Tuning an antibody Fv against a Burkholderiales cupredoxin domain-containing protein

The target is a cupredoxin domain-containing protein from Burkholderiales, and the sequence here may be just one domain of it. The site spans several strands and neighboring loops, with hydrophobic side chains, accessible backbone and some acidic residues.

Target sequence: MKSLQRRRFIQQGIACATGALFAAAGSTALAAESATYALTIHDDKFEPETLQVPAGKRVKIAITNARKSPSEFESAELSREKIVPAGLTLDLWIGPLKPGKYAFFDDFNPAVKGWIEVTAKGQ

Starting Fv: VH: QVQLVQSGAEVKKPGASVKVSCKASGFTLTKGGAHWVRQAPGQRLEWMGWIIFLTGVPIYDAKFQGRVTITRDTSASTAYMELSSLRSEDTAVYYCARLDKDTWEFTVWGQGTLVTVSS VL: DIVMTQSPDSLAVSLGERATINCKSSQSLYLPKFGKDLLAWYQQKPGQPPKLLIYWASTRFSGVPDRFSGSGSGTDFTLTISSLQAEDVAVYYCKQGYDGETFGGGTKVEIK

Co-folded model of the target and the binder:
């Protein structure tokens, strides 16, 4: 009787916690899609010039080329090279990274530079 | 299935404006955007511009800068193109289209919207 | 601005024969970092939007019959239909994607 009541209470608690975890997972899935980190390539700048991301996890950057000709996200520090044609948004995965500031530039327009700033607190 | 469905044909007088809608279904435009291309009768296709769906920022071809306004409604998965100060040479079929990430080409097109500008 | 010039404006070809369409760009469409030309071919039938046939000058899009082939590089490109079929009657456009999006003037293909 006591173990059966405890087991039913634990199952109800697990179901509520599972329901809460499912709701949190559902909210996390929606937030992940809407919270994708955005980066736009312009003729004269990246927008934002410094992109804030959390340390210790992989993050997805949606890179959009708003120019009329091809451009590139290039970073030796991130070991990433991604050609981005005009008129498209492409996904770039980075990390997990330690806290720090990581440079990148547009190799089609090398004066145009930006930074990934990685913080220990999740964003 | 990916579809782009446009609003119906329009008849306008010179000097008026037209606003054409383009609704996406089957996939989300938030991973890219919508491009607008027009074709006057017997003429080549002309790219007009596009909108970055995530940010709402439009990019226009210089020929249409100042007369075209491209907008979007993310909750409706819909893009809009508005052309102002219409002239008879704006008579065309207006298409929305999506660039494909694997080919870098227009693989999904709306059915087109005929806009007729006449006195 | 990149100018795209197609020739001929129209072409009449017997069923089963070869059709050849030329496209010239005012500048090179070759992207060295990618190793491809940003040139595409589209087919358009009356009352329909264009359909992609060839991208990156010579790559056939999924579902396009193998009688369609693209060739050329830099500024000179060719679309070839090796054995014309009745359903190939259409207008064909080249398009550059190197700087903006520019379509050629089109080539109308008819059965002789």
């Amino acid at each position: 009787m006591k173990s059966l009541q405890r087991r039913r209470f634990i199952q109800q608690g697990i179901a509520c916690a599972t329901g809460a975890l499912f709701a949190a997972a559902g909210s996390t899935a929606l937030a992940a899609e809407s919270a994708t980190y955005a980066l736009t390539i312009h003729d004269d700048k990246f927008e934002p010039e410094t992109l804030q991301v959390p340390a210790g996890k992989r993050v997805k950057i949606a890179i959009t080329n708003a120019r009329k000709s091809p451009s590139e996200f290039e970073s030796a520090e991130l070991s990433r090279e991604k050609i981005v044609p005009a008129g498209l948004t492409l996904d770039l995965w980075i990390g997990p990274l330690k806290p720090g500031k990581y440079a990148f530039f547009d190799d089609f327009n090398p004066a145009v530079k930006g930074w990934i700033e990685v913080t220990a607190k999740g964003q | 299935q990916v579809q782009l469905v446009q609003s119906g044909a329009e008849v306008k007088k010179p000097g008026a404006s037209v606003k054409v809608s383009c609704k996406a279904s089957g996939f989300t435009l938030t991973k890219g955007g919508a491009h607008w291309v027009r074709q006057a009768p017997g003429q080549r296709l002309e790219w007009m511009g596009w909108i970055i769906f995530l940010t709402g920022v439009p990019i226009y071809d210089a020929k249409f800068q100042g007369r075209v306004t491209i907008t979007r409604d993310t909750s409706a998965s819909t893009a809009y193109m508005e052309l102002s100060s219409l002239r008879s040479e704006d008579t065309a079929v207006y298409y929305c289209a999506r660039l494909d990430k694997d080919t870098w080409e227009f693989t999904v097109w709306g059915q087109g919207t005929l806009v007729t500008v006449s006195s | 601005d990149i100018v795209m010039t197609q020739s001929p404006d129209s072409l009449a070809v017997s069923l089963g024969e070869r059709a050849t369409i030329n496209c010239k760009s005012s500048q090179s469409l070759y992207l060295p970092k990618f190793g491809k030309d940003l040139l595409a071919w589209y087919q358009q039938k009356p009352g329909q939007p264009p359909k992609l046939l060839i991208y990156w000058a010579s790559t056939r899009f999924s579902g396009v019959p193998d009688r369609f082939s693209g060739s050329g590089s830099g500024t000179d490109f060719t679309l070839t239909i090796s054995s014309l079929q009745a359903e190939d009657v259409a207008v064909y456009y080249c398009k550059q994607g190197y700087d903006g999006e520019t379509f050629g003037g089109g080539t109308k293909v008819e059965i002789k």

All structures and binding effects here come from a prediction model, not from experiments. Antibody residues are marked HC (heavy chain) or LC (light chain) and numbered sequentially along each chain; unmarked residues belong to the target. Each mutant is compared with its parent, the best design so far, which is initially the starting Fv.

1. LC aspartate 99 to leucine changes a CDR-L3 residue that only grazes target Lys68 and Ser69. The mutation is predicted to be tolerated, with no gain, so the parent stays. Leucine rests against Lys68, presumably along its hydrocarbon stem, but that contact appears to add little.

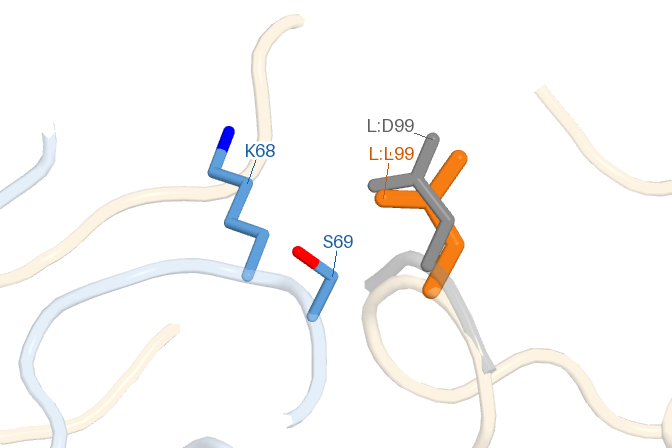
LC aspartate 99 to leucine beside Lys68 and Ser69, with the old side chain gray, the new one orange and target residues blue. These views use one predicted model apiece and draw its polar contacts as dashes; the description keeps to bonds found in a majority of the models.

2. HC histidine 35 to threonine shortens a CDR-H1 side chain that lies against Gly87 and hydrogen bonds to its backbone. By the model, the mutant is about as likely to bind as the parent, and it is not kept. Threonine makes no steady contact, but HC Trp50 picks up Ala86 and HC Ile52 picks up Gly87, so the neighbors may compensate.

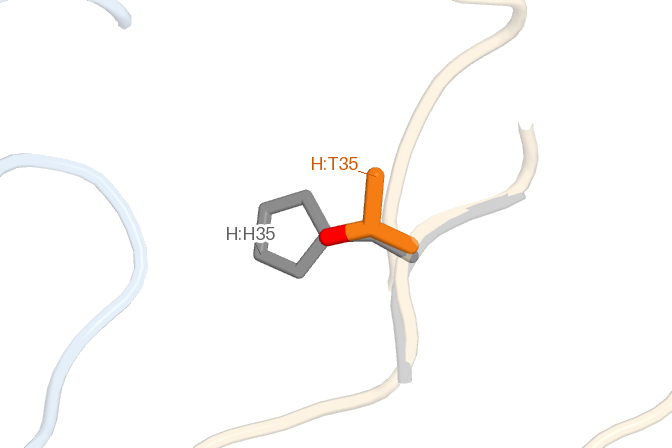
HC histidine 35 to threonine, with the parent overlaid on the new pose and no target residue near enough to draw.

3. HC isoleucine 59 to tryptophan comes with HC tryptophan 104 to valine. The isoleucine, in CDR-H2, touches Ala66, while the CDR-H3 tryptophan covers Ile83, Pro85 and Leu88. The pair is predicted to be severely damaging. The model cannot place this mutant reliably, so there are no new contacts to read. Valine is probably too small for that hydrophobic patch, though added bulk near Ala66 could also be responsible.

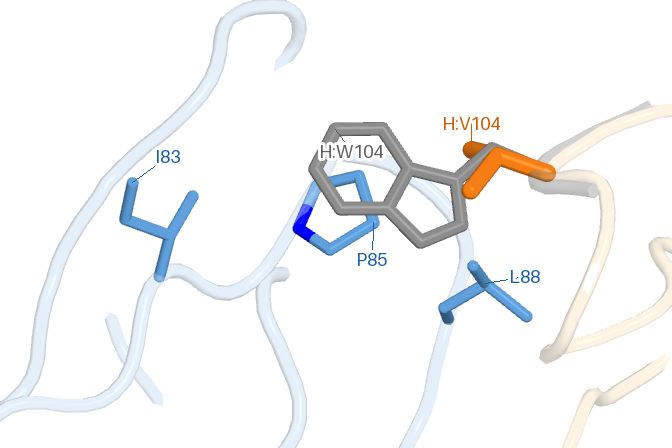
HC tryptophan 104 to valine, overlaid on the parent's pose, with Ile83, Pro85 and Leu88.

4. HC aspartate 100 to serine is paired with LC lysine 33 to glutamine. The CDR-H3 aspartate brushes Leu88; the CDR-L1 lysine forms salt bridges with Glu72 and Asp107 and leans on Phe108. The result is computed to be neutral, and the parent stays. Serine still brushes Leu88 and glutamine keeps only Phe108. The salt bridges may be worth little overall, as is common where water competes for the charges.

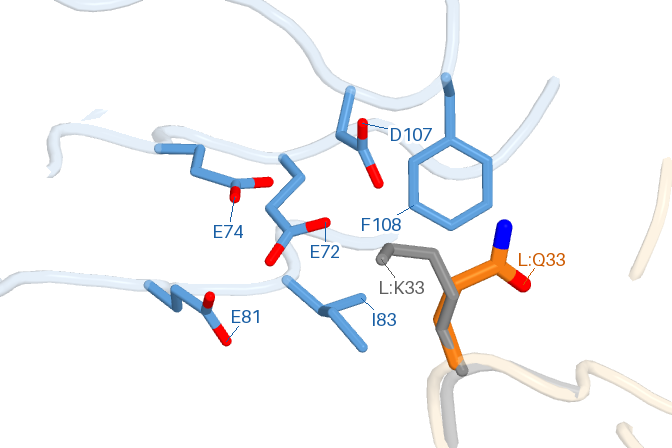
LC lysine 33 to glutamine among Glu72, Glu74, Glu81, Ile83, Asp107 and Phe108.

5. HC lysine 31 to asparagine comes with LC tyrosine 98 to asparagine. The CDR-H1 lysine pairs with Asp91 but sits near the like charge of Lys60, and the CDR-L3 tyrosine skims Lys68, Ser69 and Pro70. Together they are predicted to be tolerated, without displacing the parent. HC Asn31 just reaches Thr89, and the backbone of LC Asn98 hydrogen bonds to Ser69. Losing both an attraction and a repulsion may roughly cancel out.

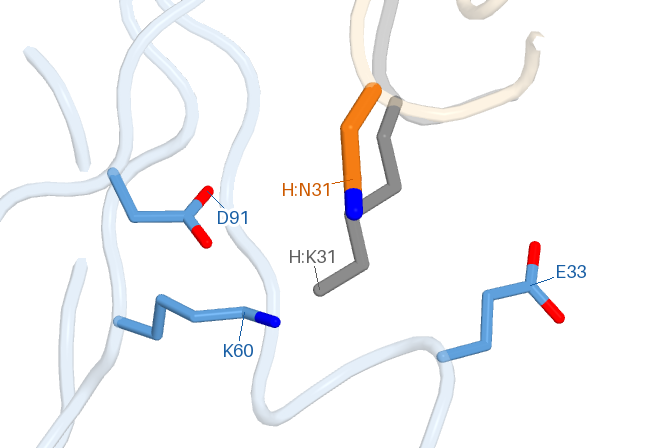
HC lysine 31 to asparagine with target Glu33, Lys60 and Asp91.

6. HC isoleucine 52 to leucine is combined with LC glycine 100 to leucine. The CDR-H2 isoleucine sits on Thr64, and the CDR-L3 glycine shares a backbone-to-backbone hydrogen bond with Lys68. This mutant is less likely to bind, by the model. HC Leu52 touches Thr64, Ala66 and Gly87, while LC Leu100 meets Lys68 without the hydrogen bond. The pose shifts and HC His35 leaves Gly87. A side chain in place of glycine may obstruct the close backbone approach, but neither mutation is tested alone.

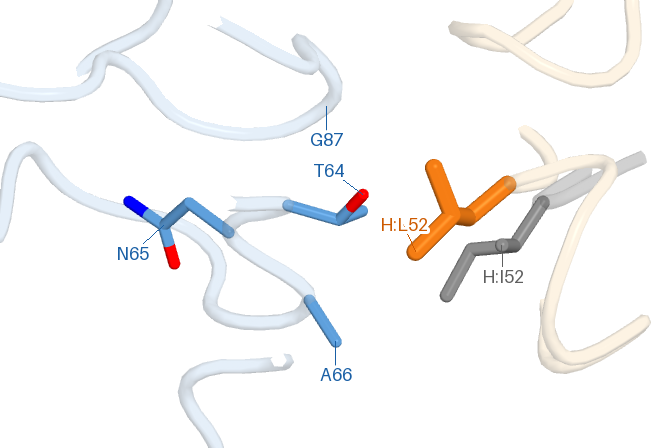
HC isoleucine 52 to leucine near Thr64, Asn65, Ala66 and Gly87, with the parent overlaid on the new pose.

7. HC leucine 54 to phenylalanine and LC tyrosine 98 to leucine alter two marginal contacts, with Ala38 from CDR-H2 and with Lys68 through Pro70 from CDR-L3. The computed effect is neutral, so neither is kept. Phenylalanine lies against Ala38, Ala62 and Thr89, and the LC Leu98 backbone bonds to Ser69. The Fv also shifts and HC His35 loses Gly87, so contacts seem to be traded more than added.

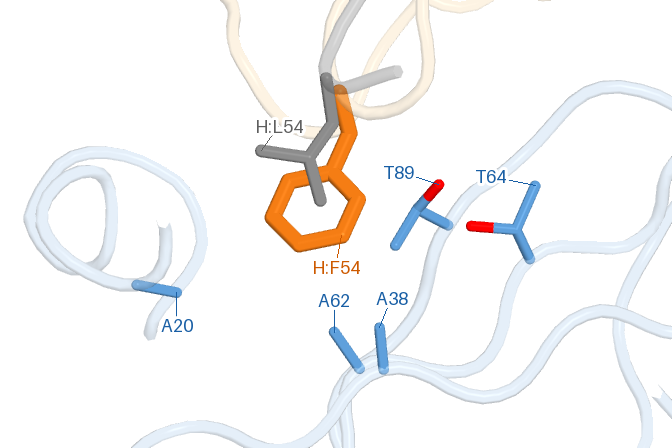
HC leucine 54 to phenylalanine near Ala38, Ala62, Thr64 and Thr89, with the parent overlaid on the new pose.

8. HC leucine 99 to phenylalanine comes with LC tyrosine 98 to proline. The CDR-H3 leucine fits against Gly87 and Leu88, while the tyrosine only skims the Lys68 loop. The combination is computed to be strongly unfavorable. In a shifted pose, phenylalanine touches Pro85 and Leu88, and both it and HC His35 are off Gly87. The proline backbone bonds to Ser69. The ring may be too bulky here, although proline could also distort CDR-L3.

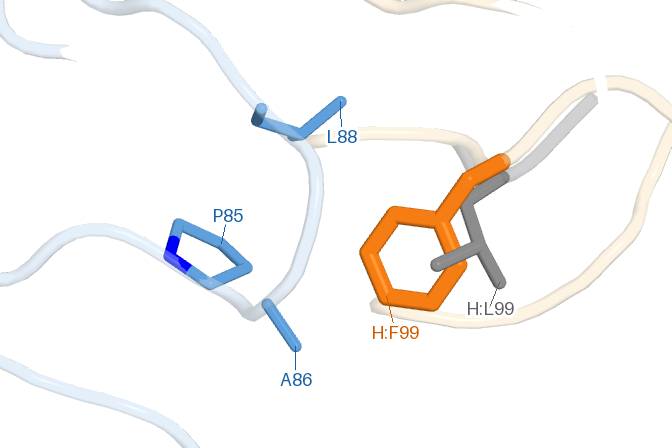
HC leucine 99 to phenylalanine near Pro85, Ala86 and Leu88, with the parent overlaid on the new pose.

9. HC isoleucine 52 to arginine replaces the compact side chain on Thr64. This single mutation is predicted to be highly damaging. Arginine keeps the contact and even hydrogen bonds to Thr64, but the backbone of HC Tyr60 loses its bond to Lys68. Fitting a long, charged side chain into this spot probably costs more than the new hydrogen bond repays.

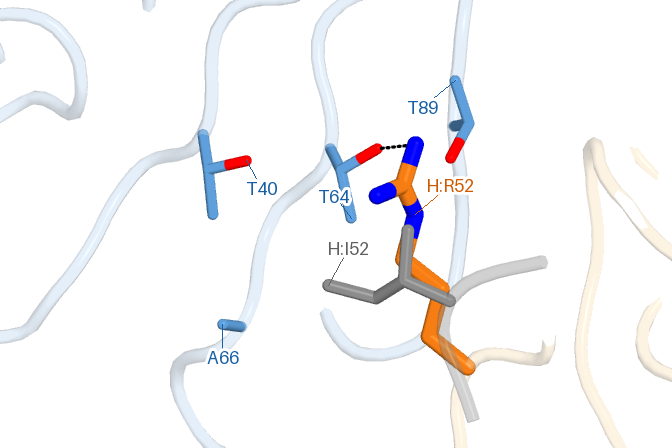
HC isoleucine 52 to arginine with Thr40, Thr64, Ala66 and Thr89.

10. HC leucine 99 to tryptophan and LC tyrosine 98 to phenylalanine change the leucine on Gly87 and Leu88 and the tyrosine bordering the Lys68 loop. By the model, the mutant is far less likely to bind, and no dependable pose emerges. Since LC position 98 accepts asparagine and leucine in mutants 5 and 7, the large ring at HC position 99 is the likelier cause.

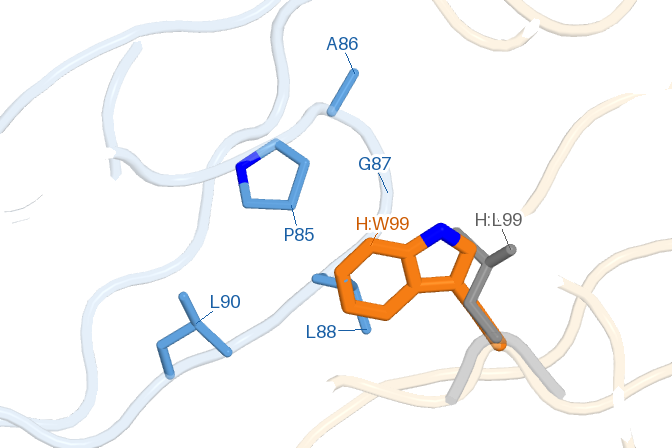
HC leucine 99 to tryptophan, overlaid on the parent's pose, with Pro85, Ala86, Gly87, Leu88 and Leu90.

11. HC lysine 101 to glutamate reverses the charge of a CDR-H3 residue in light contact with Leu88 and Leu90. The mutation is computed to be favorable, and this mutant becomes the parent. Glutamate only grazes Leu88, Thr89 and Leu90, so its own contacts do not explain the gain. The pose shifts and HC Lys31 is no longer close to Lys60, which suggests some electrostatic relief.

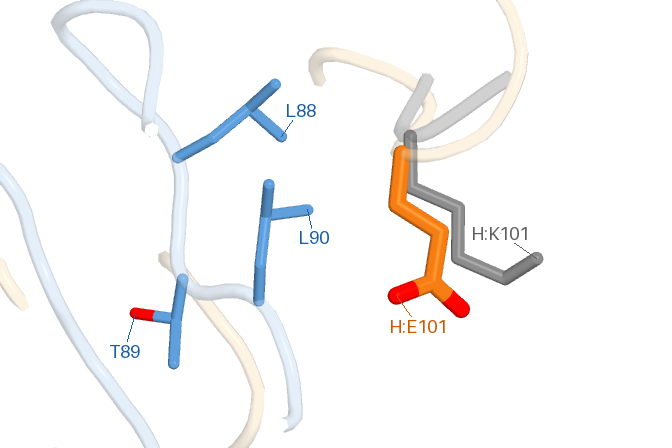
HC lysine 101 to glutamate beside Leu88, Thr89 and Leu90.

12. HC glycine 32 to glutamine is paired with LC phenylalanine 34 to leucine. The CDR-H1 glycine hydrogen bonds to Thr89 through its own backbone, and the CDR-L1 phenylalanine rests on Ile83. The pair is predicted to be advantageous, and both mutations carry forward. As the pose adjusts, glutamine bonds to the backbone of Thr89, while leucine hardly reaches Ile83. The new hydrogen bond is a plausible contributor, but the two effects cannot be separated.

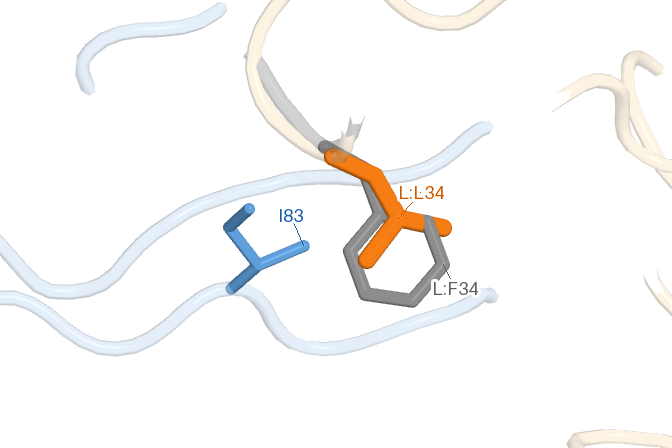
LC phenylalanine 34 to leucine beside Ile83, with the parent overlaid on the new pose.

13. HC histidine 35 to phenylalanine comes with HC glutamate 101 to aspartate. In the current parent, the histidine bonds to the Gly87 backbone and the glutamate lies against Leu90. The outcome is computed to be unfavorable. Phenylalanine touches Gly87 without a hydrogen bond, while aspartate contacts Leu88 and Leu90 and gains a salt bridge to Arg7. The pose moves, and HC Gln32 loses its bond to Thr89. Threonine also gives up the Gly87 bond in mutant 2, so displacement seems a better explanation than that loss alone.

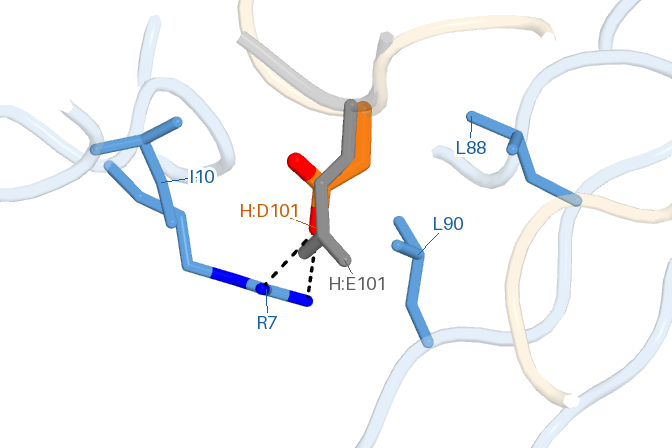
HC glutamate 101 to aspartate near Arg7, Ile10, Leu88 and Leu90, with the parent overlaid on the new pose.

14. HC threonine 103 to asparagine and LC glutamate 101 to arginine change residues in CDR-H3 and CDR-L3 that have no lasting target contact. The mutant is more likely to bind, by the model, and becomes the parent. Asparagine still makes no steady contact, but arginine hydrogen bonds to the backbone of Ala86. Its reach and donor groups make it the more likely contributor, though no mutant isolates it.

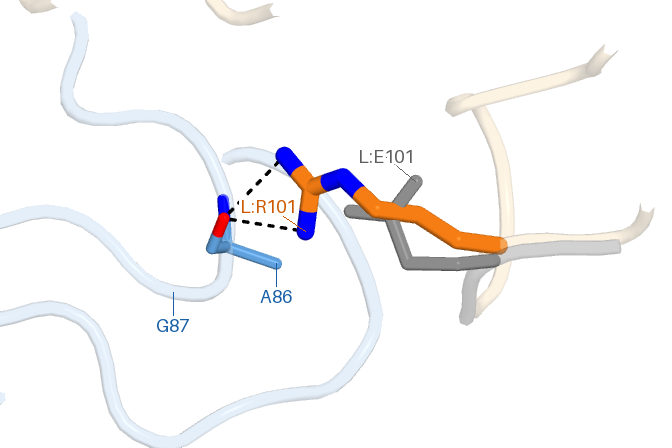
LC glutamate 101 to arginine with Ala86 and Gly87.

15. LC phenylalanine 61 to glutamate is combined with LC aspartate 99 to leucine. The CDR-L2 phenylalanine has no regular contact, and the aspartate grazes Lys68 and Ser69. The pair is predicted to be tolerated but no better, so the parent stays. Glutamate finds no partner and leucine again settles on Lys68, a contact that seems as unimportant as in mutant 1.

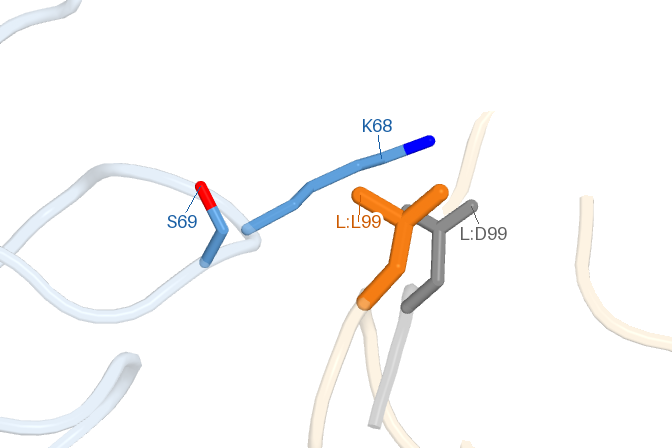
LC aspartate 99 to leucine next to Lys68 and Ser69.

16. HC tryptophan 50 to tyrosine comes with LC lysine 33 to histidine. The CDR-H2 tryptophan spans Thr64 and Gly87, and the lysine engages Glu72, Asp107 and Phe108. The model makes this mutant less likely to bind. In a shifted pose, tyrosine bonds to the backbones of Asn65 and Gly87 but leaves Thr64. Histidine touches Ile83 and Phe108 and hydrogen bonds to Asp107, without salt bridges. Because mutant 4 tolerates losing those bridges, the smaller ring at HC position 50 is the stronger suspect.

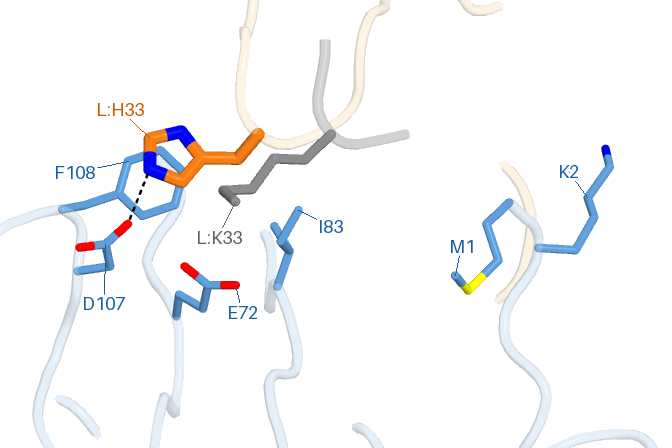
LC lysine 33 to histidine with Lys2, Glu72, Ile83, Asp107 and Phe108.

17. HC tryptophan 50 to serine and LC tryptophan 56 to aspartate replace the ring on Thr64 and Gly87 and a CDR-L2 ring with no steady contact. The pair is predicted to be very damaging. Serine scarcely reaches Gly87, aspartate stays out of contact, and the Fv shifts so that HC Leu99 loses Gly87. This fits a need for a broad side chain at HC position 50, although the LC mutation could act indirectly.

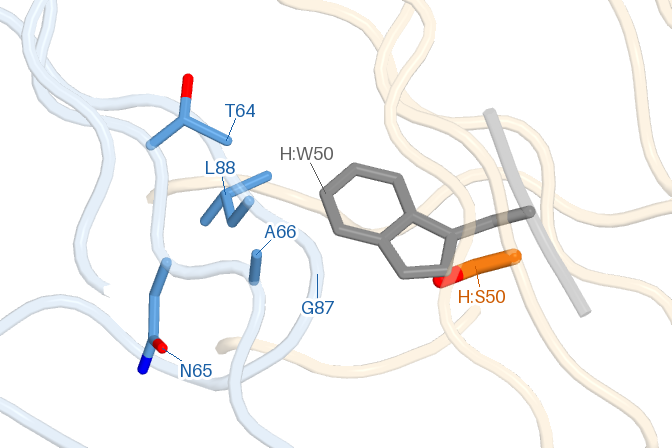
HC tryptophan 50 to serine with Thr64, Asn65, Ala66, Gly87 and Leu88.

The best design overall is mutant 14, which by the model is far more likely to bind than the starting Fv. It carries HC glycine 32 to glutamine, HC lysine 101 to glutamate, HC threonine 103 to asparagine, LC phenylalanine 34 to leucine and LC glutamate 101 to arginine.

Final Fv: VH: QVQLVQSGAEVKKPGASVKVSCKASGFTLTKQGAHWVRQAPGQRLEWMGWIIFLTGVPIYDAKFQGRVTITRDTSASTAYMELSSLRSEDTAVYYCARLDEDNWEFTVWGQGTLVTVSS VL: DIVMTQSPDSLAVSLGERATINCKSSQSLYLPKLGKDLLAWYQQKPGQPPKLLIYWASTRFSGVPDRFSGSGSGTDFTLTISSLQAEDVAVYYCKQGYDGRTFGGGTKVEIK

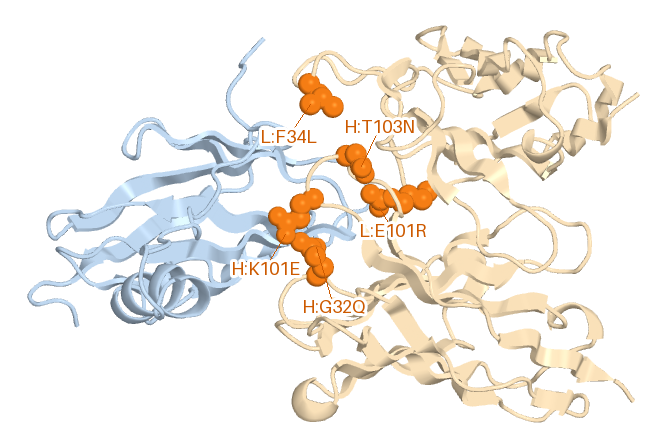
The final complex, with the target pale blue, the Fv pale orange and side chains that differ from the start as orange spheres.

For this target, the predictions favor a closely fitted hydrophobic center: broad rings at HC Trp50, over Thr64 and Gly87, and HC Trp104, over Ile83, Pro85 and Leu88, with aliphatic side chains at HC Ile52 and HC Leu99. Around it, they favor designs with long donors that reach target backbone, HC Gln32 to Thr89 and LC Arg101 to Ala86, and glutamate over lysine at HC position 101. Salt bridges from HC Lys31 to Asp91, HC Asp102 to Arg7 and LC Lys33 to Glu72 and Asp107 round out the interface, though both lysines appear replaceable.

The predictions argue against arginine at HC position 52. With less certainty, because the evidence comes from paired mutations, they also disfavor aromatics at HC position 99, phenylalanine at HC position 35, shrinking either central tryptophan and adding bulk at LC Gly100. Extra hydrophobic contact from HC position 54 or LC position 99 brings no computed benefit.